Mutating a two-helix minibinder against a Myxococcaceae response regulatory domain

The target was a response regulatory domain-containing protein from Myxococcaceae.

Target sequence: MGKRPTVLVLNGSEDLIEALEELLSEVGFQTKGARVQDIARGPLDFTTLVKETHPAVIVYDISVPFDLSWATFQKLAASPAAAGIPFVLTTTNREGAKEYTGPDVIELLLKPYDIDQFTRAVSLAARQGAGGAAVR

Starting binder sequence: MKEEFKKEELFDMYIILQVAIFRLSQLIPDEEDREKFYEVGYEALKKAFEEALEELEKEEKNQ

The predicted pose of the binder on its target:
């Protein structure tokens, strides 16, 4: 059966990216992390990143300022490169969380979350992305 | 420095420390001992986090 599935971790905090990559590697994933600002206003091309990593799941953090972060997510999710790839969203924005939905958004986790909750959400999304694309 | 920025840092640190406790627990070969270690560490972290969050929220009210 090929290599372990890859999770693309998109966040503004390098320390949190590193911690999540360590967690996900321990539980059986390959990972690639990138800062959202390097994609949105910097040198990283999202299409190239996705093509090179073939992620089974993209984890994206909606951070302050929330409206800008959400708008950036919508642009990335609308990219043809992301078609069919499930997203797991995280945010501290409890009051705005109802608006954070989309056809590829499998789950939204409110920070602070438990790492078991996070790992379960990513695992579930990774399996649905692979199976769902084949069936529906 | 804005209080929302401090809360984001606290929330991120809480997650980072959970991962650290998990990784330490993986050094324990016996499954029951490992689960107990993780639970004790997590409860201590949760208590410290809740106290820190309460202090930040008191400071916000006093601004």
């Amino acid at each position: 059966m090929g290599k372990r599935p890859t999770v693309l971790v998109l966040n503004g905090s390098e320390d949190l990216i590193e911690a999540l990559e360590e967690l996900l590697s321990e539980v059986g994933f390959q990972t690639k992390g990138a800062r959202v600002q390097d994609i949105a206003r910097g040198p990283l091309d999202f299409t190239t990143l996705v093509k090179e990593t073939h992620p089974a799941v993209i984890v994206y953090d909606i951070s302050v300022p929330f409206d800008l972060s959400w708008a950036t997510f919508q642009k990335l999710a609308a990219s043809p490169a992301a078609a069919g790839i499930p997203f797991v969203l995280t945010t501290t924005n409890r009051e705005g969380a109802k608006e954070y939905t989309g056809p590829d958004v499998i789950e939204l986790l409110l920070k602070p979350y438990d790492i078991d909750q996070f790992t379960r959400a990513v695992s579930l999304a990774a399996r649905q992305g692979a199976g769902g694309a084949a069936v529906r | 420095m804005k209080e929302e920025f401090k809360k984001e840092e606290l929330f991120d640190m809480y997650i980072i420390l959970q991962v650290a406790i998990f990784r330490l627990s993986q050094l324990i070969p016996d499954e029951e001992d490992r689960e107990k270690f993780y639970e004790v560490g997590y409860e201590a972290l949760k208590k410290a986090f809740e106290e820190a969050l309460e202090e930040l929220e008191k400071e916000e009210k006093n601004q």

None of these binders was made or tested, and every structure and outcome described is a computed prediction.

The first round examined E8R and D12E in the binder's first helix. Predicted binding was diminished. Glu8 and Asp12 had both formed salt bridges with the target's Lys111, and Glu8 had also hydrogen-bonded to its Thr92. Arg8 only grazed the target's Val64, while Glu12 still lay against the target's Leu16 but lost its bridge. Giving up complementary charges around the lysine probably contributed.

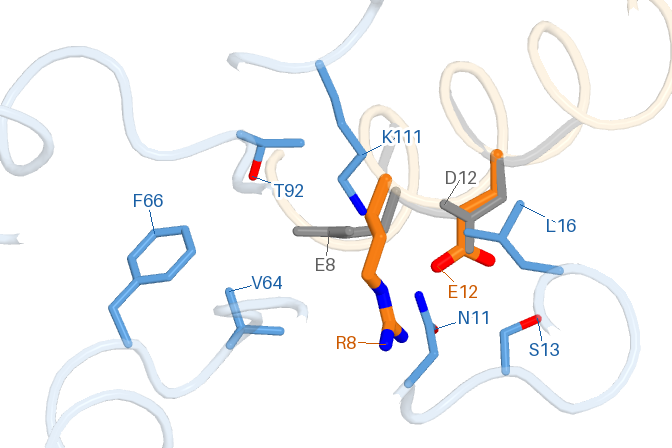
Close-up of E8R and D12E near the target's Leu16, Val64, Thr92 and Lys111, with old side chains gray, new ones orange and target residues blue. The close-ups each come from a single predicted structure, whose polar contacts are dashed; the text counts only contacts that most of the models share.

Next, I16W, Q18R and Y42H made for a far worse binder in the prediction. Ile16 had rested on the target's Asp15, Leu16 and Ala19, Gln18 had hydrogen-bonded to the backbone of its Tyr113 and Ile115, and Tyr42, on the second helix, had bonded to its Asp114. The variant could not be placed reliably, so no new contacts could explain the loss.

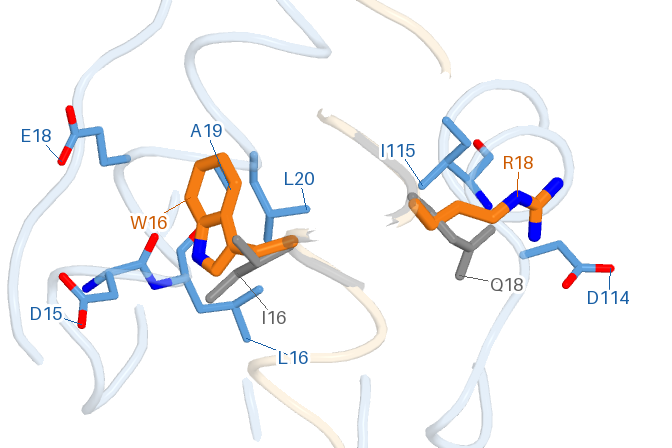
Q18R and I16W, with the variant laid onto the earlier design's pose, near the target's Leu16, Ala19, Asp114 and Ile115.

The pair I15Y and F49W was flagged for a predicted loss of affinity. Ile15 had nestled among the target's Leu16, Lys111 and Tyr113. Tyr15 left Leu16 and hydrogen-bonded to the Tyr113 backbone, while the binder's Gln18 lost its own bond there and Asp12 lost its salt bridge. Trp49 touched the target's Pro112, as Phe49 had. The new hydrogen bond thus seemed to come at the expense of existing interactions.

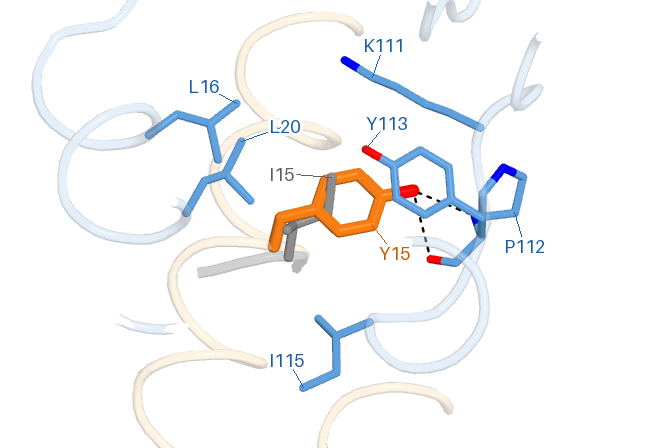
I15Y beside the target's Leu16, Lys111 and Tyr113.

With Y14F, I15M and Y42W, modelled binding underperformed the best design so far, still the starting sequence. Phe14 stayed on the target's Pro112, but Met15 retained only Tyr113 of isoleucine's partners, and Trp42 touched the target's Asp114 without hydrogen-bonding to it. The binder's Glu8 also lost its salt bridge, and Asp12 its contact with the target's Leu16. Like tyrosine, methionine at position 15 missed Leu16, suggesting that isoleucine's branched shape suited this spot.

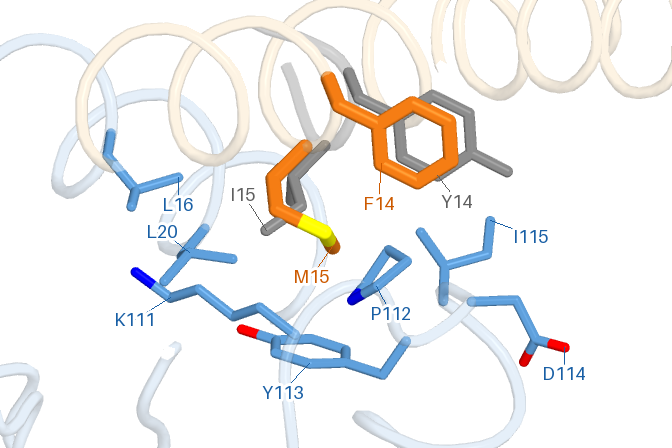
I15M and Y14F near the target's Leu16, Lys111, Pro112 and Tyr113.

Together, F11W, I15V and I16N were expected to leave the binder holding the target far less tightly. Phe11 had covered the target's Thr92 and Pro112, and both isoleucines had leaned on its Leu16. Shrinking one isoleucine and making the other polar could have weakened that hydrophobic patch, but with no trustworthy placement of the variant, this remained a guess.

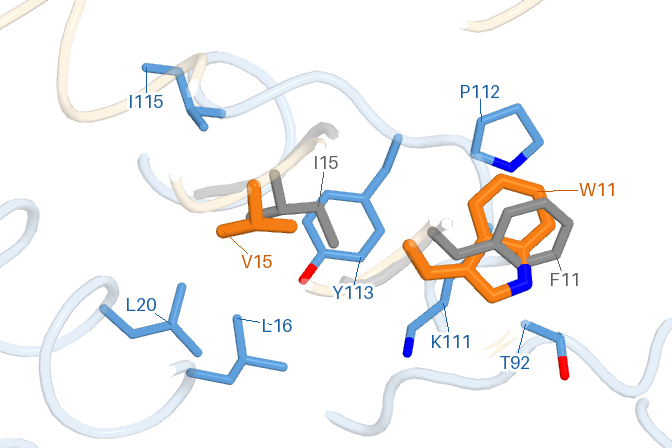
I15V and F11W near the target's Leu16, Thr92, Pro112 and Tyr113.

Carrying V19I, F22M and R23Q, the binder formed a weaker predicted interaction. Ile19 kept valine's contacts with the target's Ala19 and Leu23 and added Leu20, but the binder's Ile16 came off Ala19. Met22 held the target's Leu23 and Ile115 but no longer reached Glu26. Gln23 replaced arginine's salt bridge to the target's Glu22 with a hydrogen bond. The extra hydrophobic contact apparently did not make up for these losses.

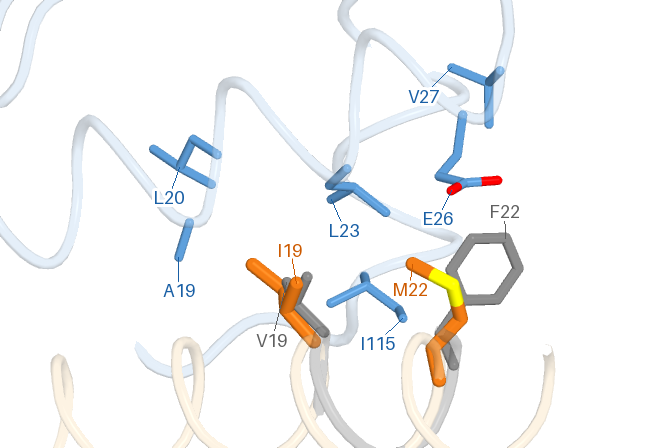
V19I and F22M beside the target's Ala19, Leu20, Leu23, Glu26 and Ile115.

The following round revisited Y14F, this time with A44K. Predicted binding was enhanced, and both mutations were carried forward. Phe14 sat on the target's Pro112 just as tyrosine had, so the hydroxyl appeared dispensable; aromatic rings often stack well against proline. Position 44, on the second helix, had no lasting contact with the target before or after. The contacts therefore did not explain the gain.

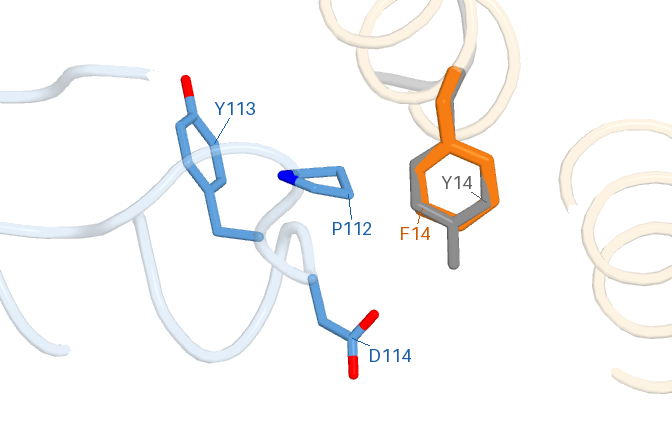
Y14F beside the target's Pro112, Tyr113 and Asp114.

On this new background, E8D, V19W and Q26H made for a far worse predicted binder. The shorter Asp8 kept the hydrogen bond to the target's Thr92 but lost the bridge to Lys111. Trp19 spread over the target's Ala19, Glu22, Leu23 and Glu26, bonding to Glu22, while the binder's Ile16 lost Ala19 and Phe22 lost Leu23 and Glu26. His26 gave up glutamine's faint touch on the target's Glu26. As with isoleucine, a larger residue at position 19 seemed to displace its neighbors.

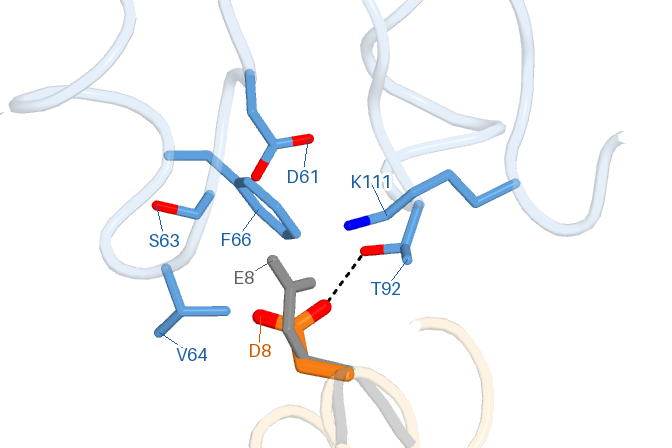
E8D near the target's Asp61, Ser63, Thr92 and Lys111.

Then F5E and D12N registered a predicted gain in affinity, and both joined the best design so far. Glu5 lay against the target's Val64, as Phe5 had. Asn12 stayed on the target's Leu16 and exchanged the Lys111 salt bridge for a hydrogen bond. Elsewhere in the binder, Tyr42 settled against the target's Asp114, and Glu8 lost its bond to Thr92. Position 12 evidently needed no charge. Since aspartate and asparagine engaged the lysine and glutamate had not, length may have mattered more, though neither mutation could be credited alone.

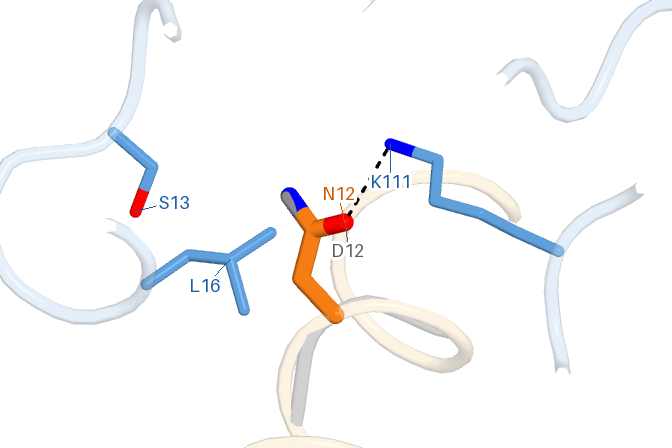
D12N beside the target's Ser13, Leu16 and Lys111.

With R23K and Q26K, computed binding roughly paralleled the best design so far, and neither was kept. Lys23 preserved the salt bridge to the target's Glu22, suggesting that either positive side chain could serve. Lys26 only brushed the target's Glu26, forming no bridge despite its opposite charge. The binder's Met1 picked up contacts with the target's Val64 and Pro65, to no evident net benefit.

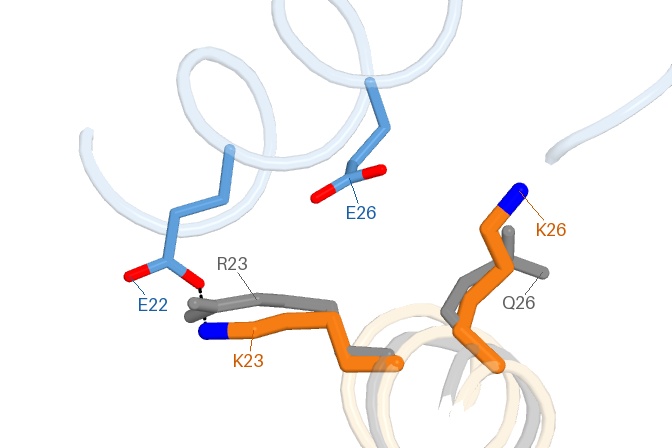
R23K and Q26K opposite the target's Glu22 and Glu26.

Introducing F14M and F49Y probably left the binder less tightly bound, according to the prediction. Tyr49 remained on the target's Pro112, but Met14 left it and merely skimmed Tyr113. The binder's Glu8 and Phe11 stopped resting on the target's Thr92, while Phe11 gained Tyr113 and Ile15 gained Asp114 and Ile115. This suggested that the first helix had shifted, and that a ring at position 14 helped seat it.

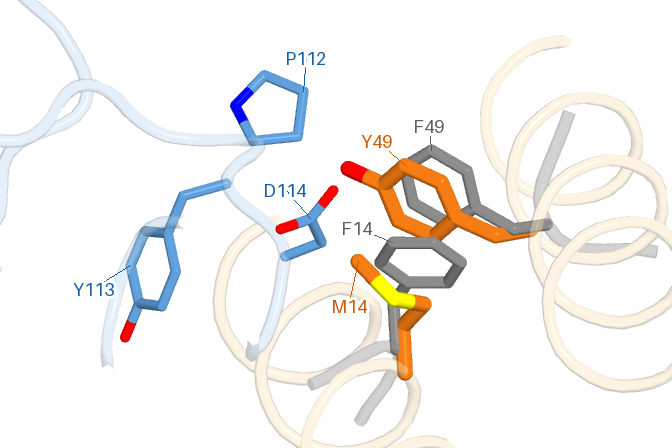
F14M and F49Y near the target's Pro112, Tyr113 and Asp114.

Bearing F11L, Q18Y and R23H, the binder had a much weaker modelled interaction. Leu11 kept the target's Thr92 and Pro112 but lost Lys111. Tyr18 lay against the target's Asp114 and Ile115 without glutamine's backbone hydrogen bonds, and the binder's Tyr42 lost hold of Asp114. His23 touched the target's Glu22 and Glu26 but formed no salt bridge. Packing that replaced well-matched polar interactions was a plausible cause.

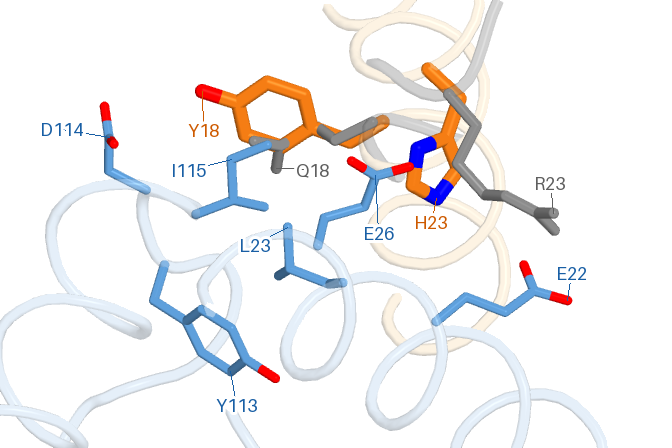
Q18Y and R23H near the target's Glu22, Glu26, Tyr113, Asp114 and Ile115.

Another round examined K2S, E4D and D30S. Predicted binding improved, and all three were retained. Positions 2 and 30, both in binder loops, had no persistent target contact in either form. Early in the first helix, Glu4 had only grazed the target's Val64 and Phe66, whereas Asp4 packed against both. That closer fit might have helped, but it was not tested apart from the serines.

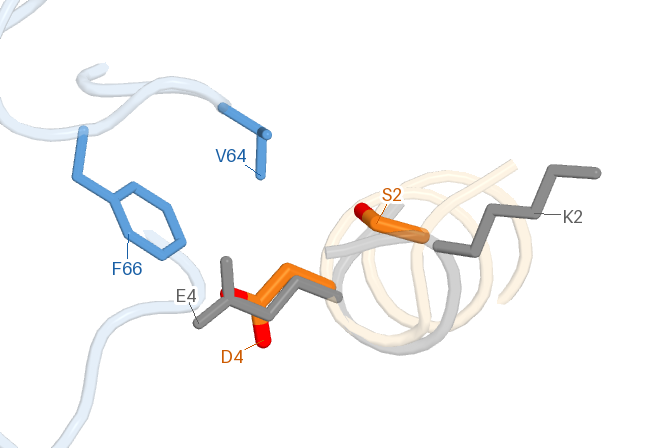
E4D and K2S with the target's Val64 and Phe66.

Against the target, E8W and Q18N made for a far poorer computed binder. Glu8 had been bridging to the target's Lys111 and bonding to its Val64 backbone, despite sitting near the like-charged Asp61. Trp8 hydrogen-bonded to Asp61 and reached the target's Gly12 and Ser13, but surrendered both of glutamate's polar links. Asn18 touched only the target's Ile115 and made no backbone bonds, probably being too short. The binder's Tyr42 again lost its bond to the target's Asp114.

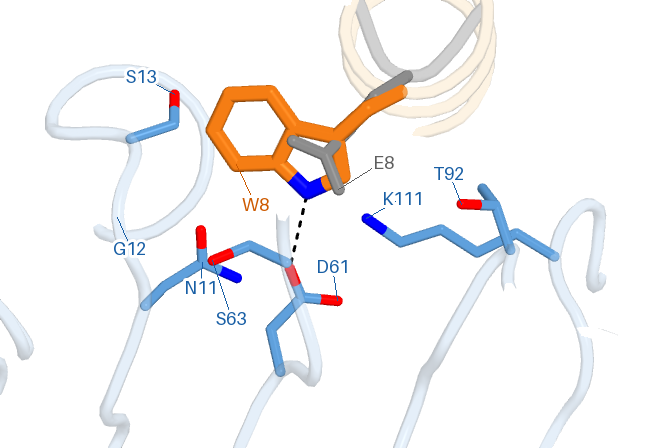
E8W among the target's Gly12, Ser13, Asp61, Ser63 and Lys111.

Next, Q26D and Y42F drew a flag for lower predicted affinity. Gln26 had rested on the target's Glu26, and aspartate put a like charge beside it. Phe42, lacking tyrosine's hydroxyl, could not hydrogen-bond to the target's Asp114 and scarcely reached it. The binder's Glu8 also lost its salt bridge. Either the repulsion or the missing bonds could have accounted for the decline.

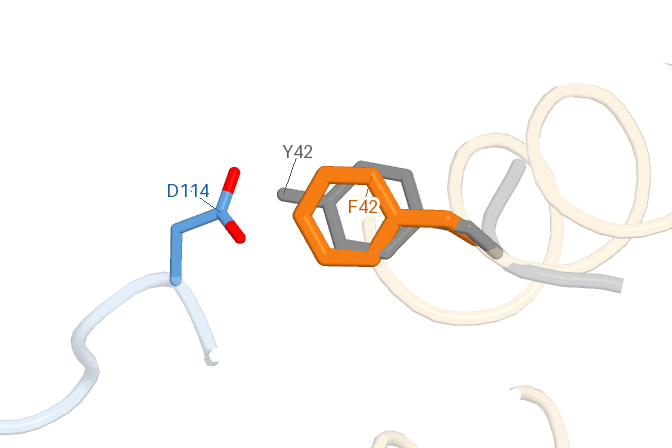
Y42F beside the target's Asp114.

With E9S, L24A and Y38F, modelled binding was about level with the best design so far, which stayed unchanged. Positions 9 and 24 made no sustained target contact before or after. Phe38, on the second helix, leaned on the target's Ile115 as tyrosine had, so the ring seemed sufficient against this hydrophobic partner.

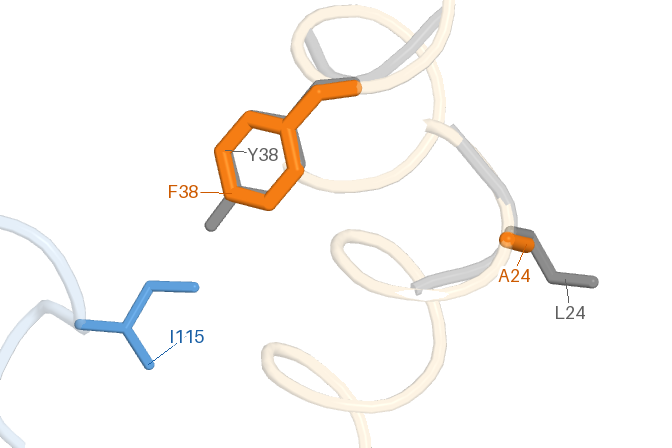
Y38F and L24A with the target's Ile115.

The set F11V, E31P and V40E was expected to leave the binder holding about as tightly, and was not adopted. Val11 kept phenylalanine's contacts with the target's Thr92, Lys111 and Pro112, while positions 31 and 40 stayed clear of the interface. The binder's Glu8 lost its salt bridge and Tyr42 its packing on the target's Asp114, so neither appeared indispensable. Valine's tolerance here also cautioned against blaming Leu11 for the earlier large loss.

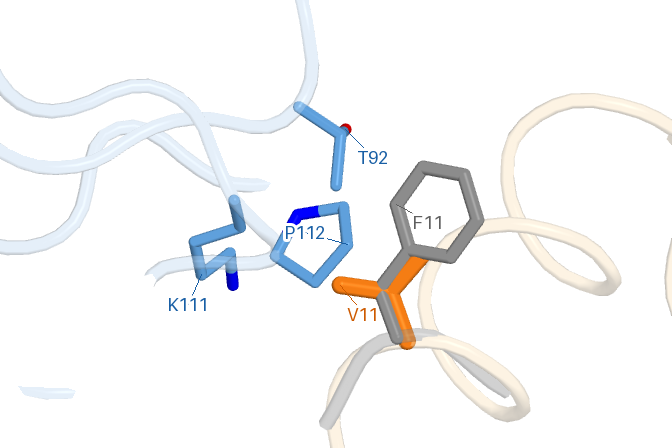
F11V beside the target's Thr92, Lys111 and Pro112.

The best design overall carried K2S, E4D, F5E, D12N, Y14F, D30S and A44K. It was predicted to bind far better than the starting design, with a confidently modelled interface.

Final binder sequence: MSEDEKKEELFNMFIILQVAIFRLSQLIPSEEDREKFYEVGYEKLKKAFEEALEELEKEEKNQ

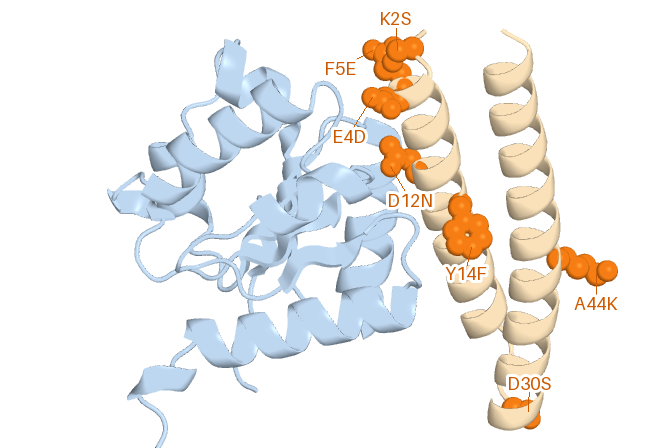
The whole final complex, with the target pale blue, the binder pale orange and the side chains that differ from the start as orange spheres.

Taken together, the predictions favored a hydrophobic face on the binder's first helix: Ile15 and Ile16 on the target's Leu16, a small Val19 on its Ala19 and Leu23, and Phe22 on its Leu23 and Ile115. They favored aromatic rings at binder positions 14 and 49 against the target's Pro112 and at 38 against its Ile115, while position 11 accepted phenylalanine or valine.

Around that face, they favored polar side chains of the right reach: Glu8 and Asn12 toward the target's Lys111, Gln18 toward the backbone of its Tyr113 and Ile115, Tyr42 toward its Asp114, and arginine or lysine at 23 toward its Glu22. The binder's Asp4 and Glu5 extended the interface over the target's Val64.

Variants fared worse in the predictions when they replaced Glu8, Ile15, Ile16, Gln18 or Tyr42, enlarged Val19, removed the ring at 14 or the charge at 23, or placed an acid at 26. Because mutations always came in groups, these preferences remained inferences, but added bulk repeatedly gained new contacts while costing established ones.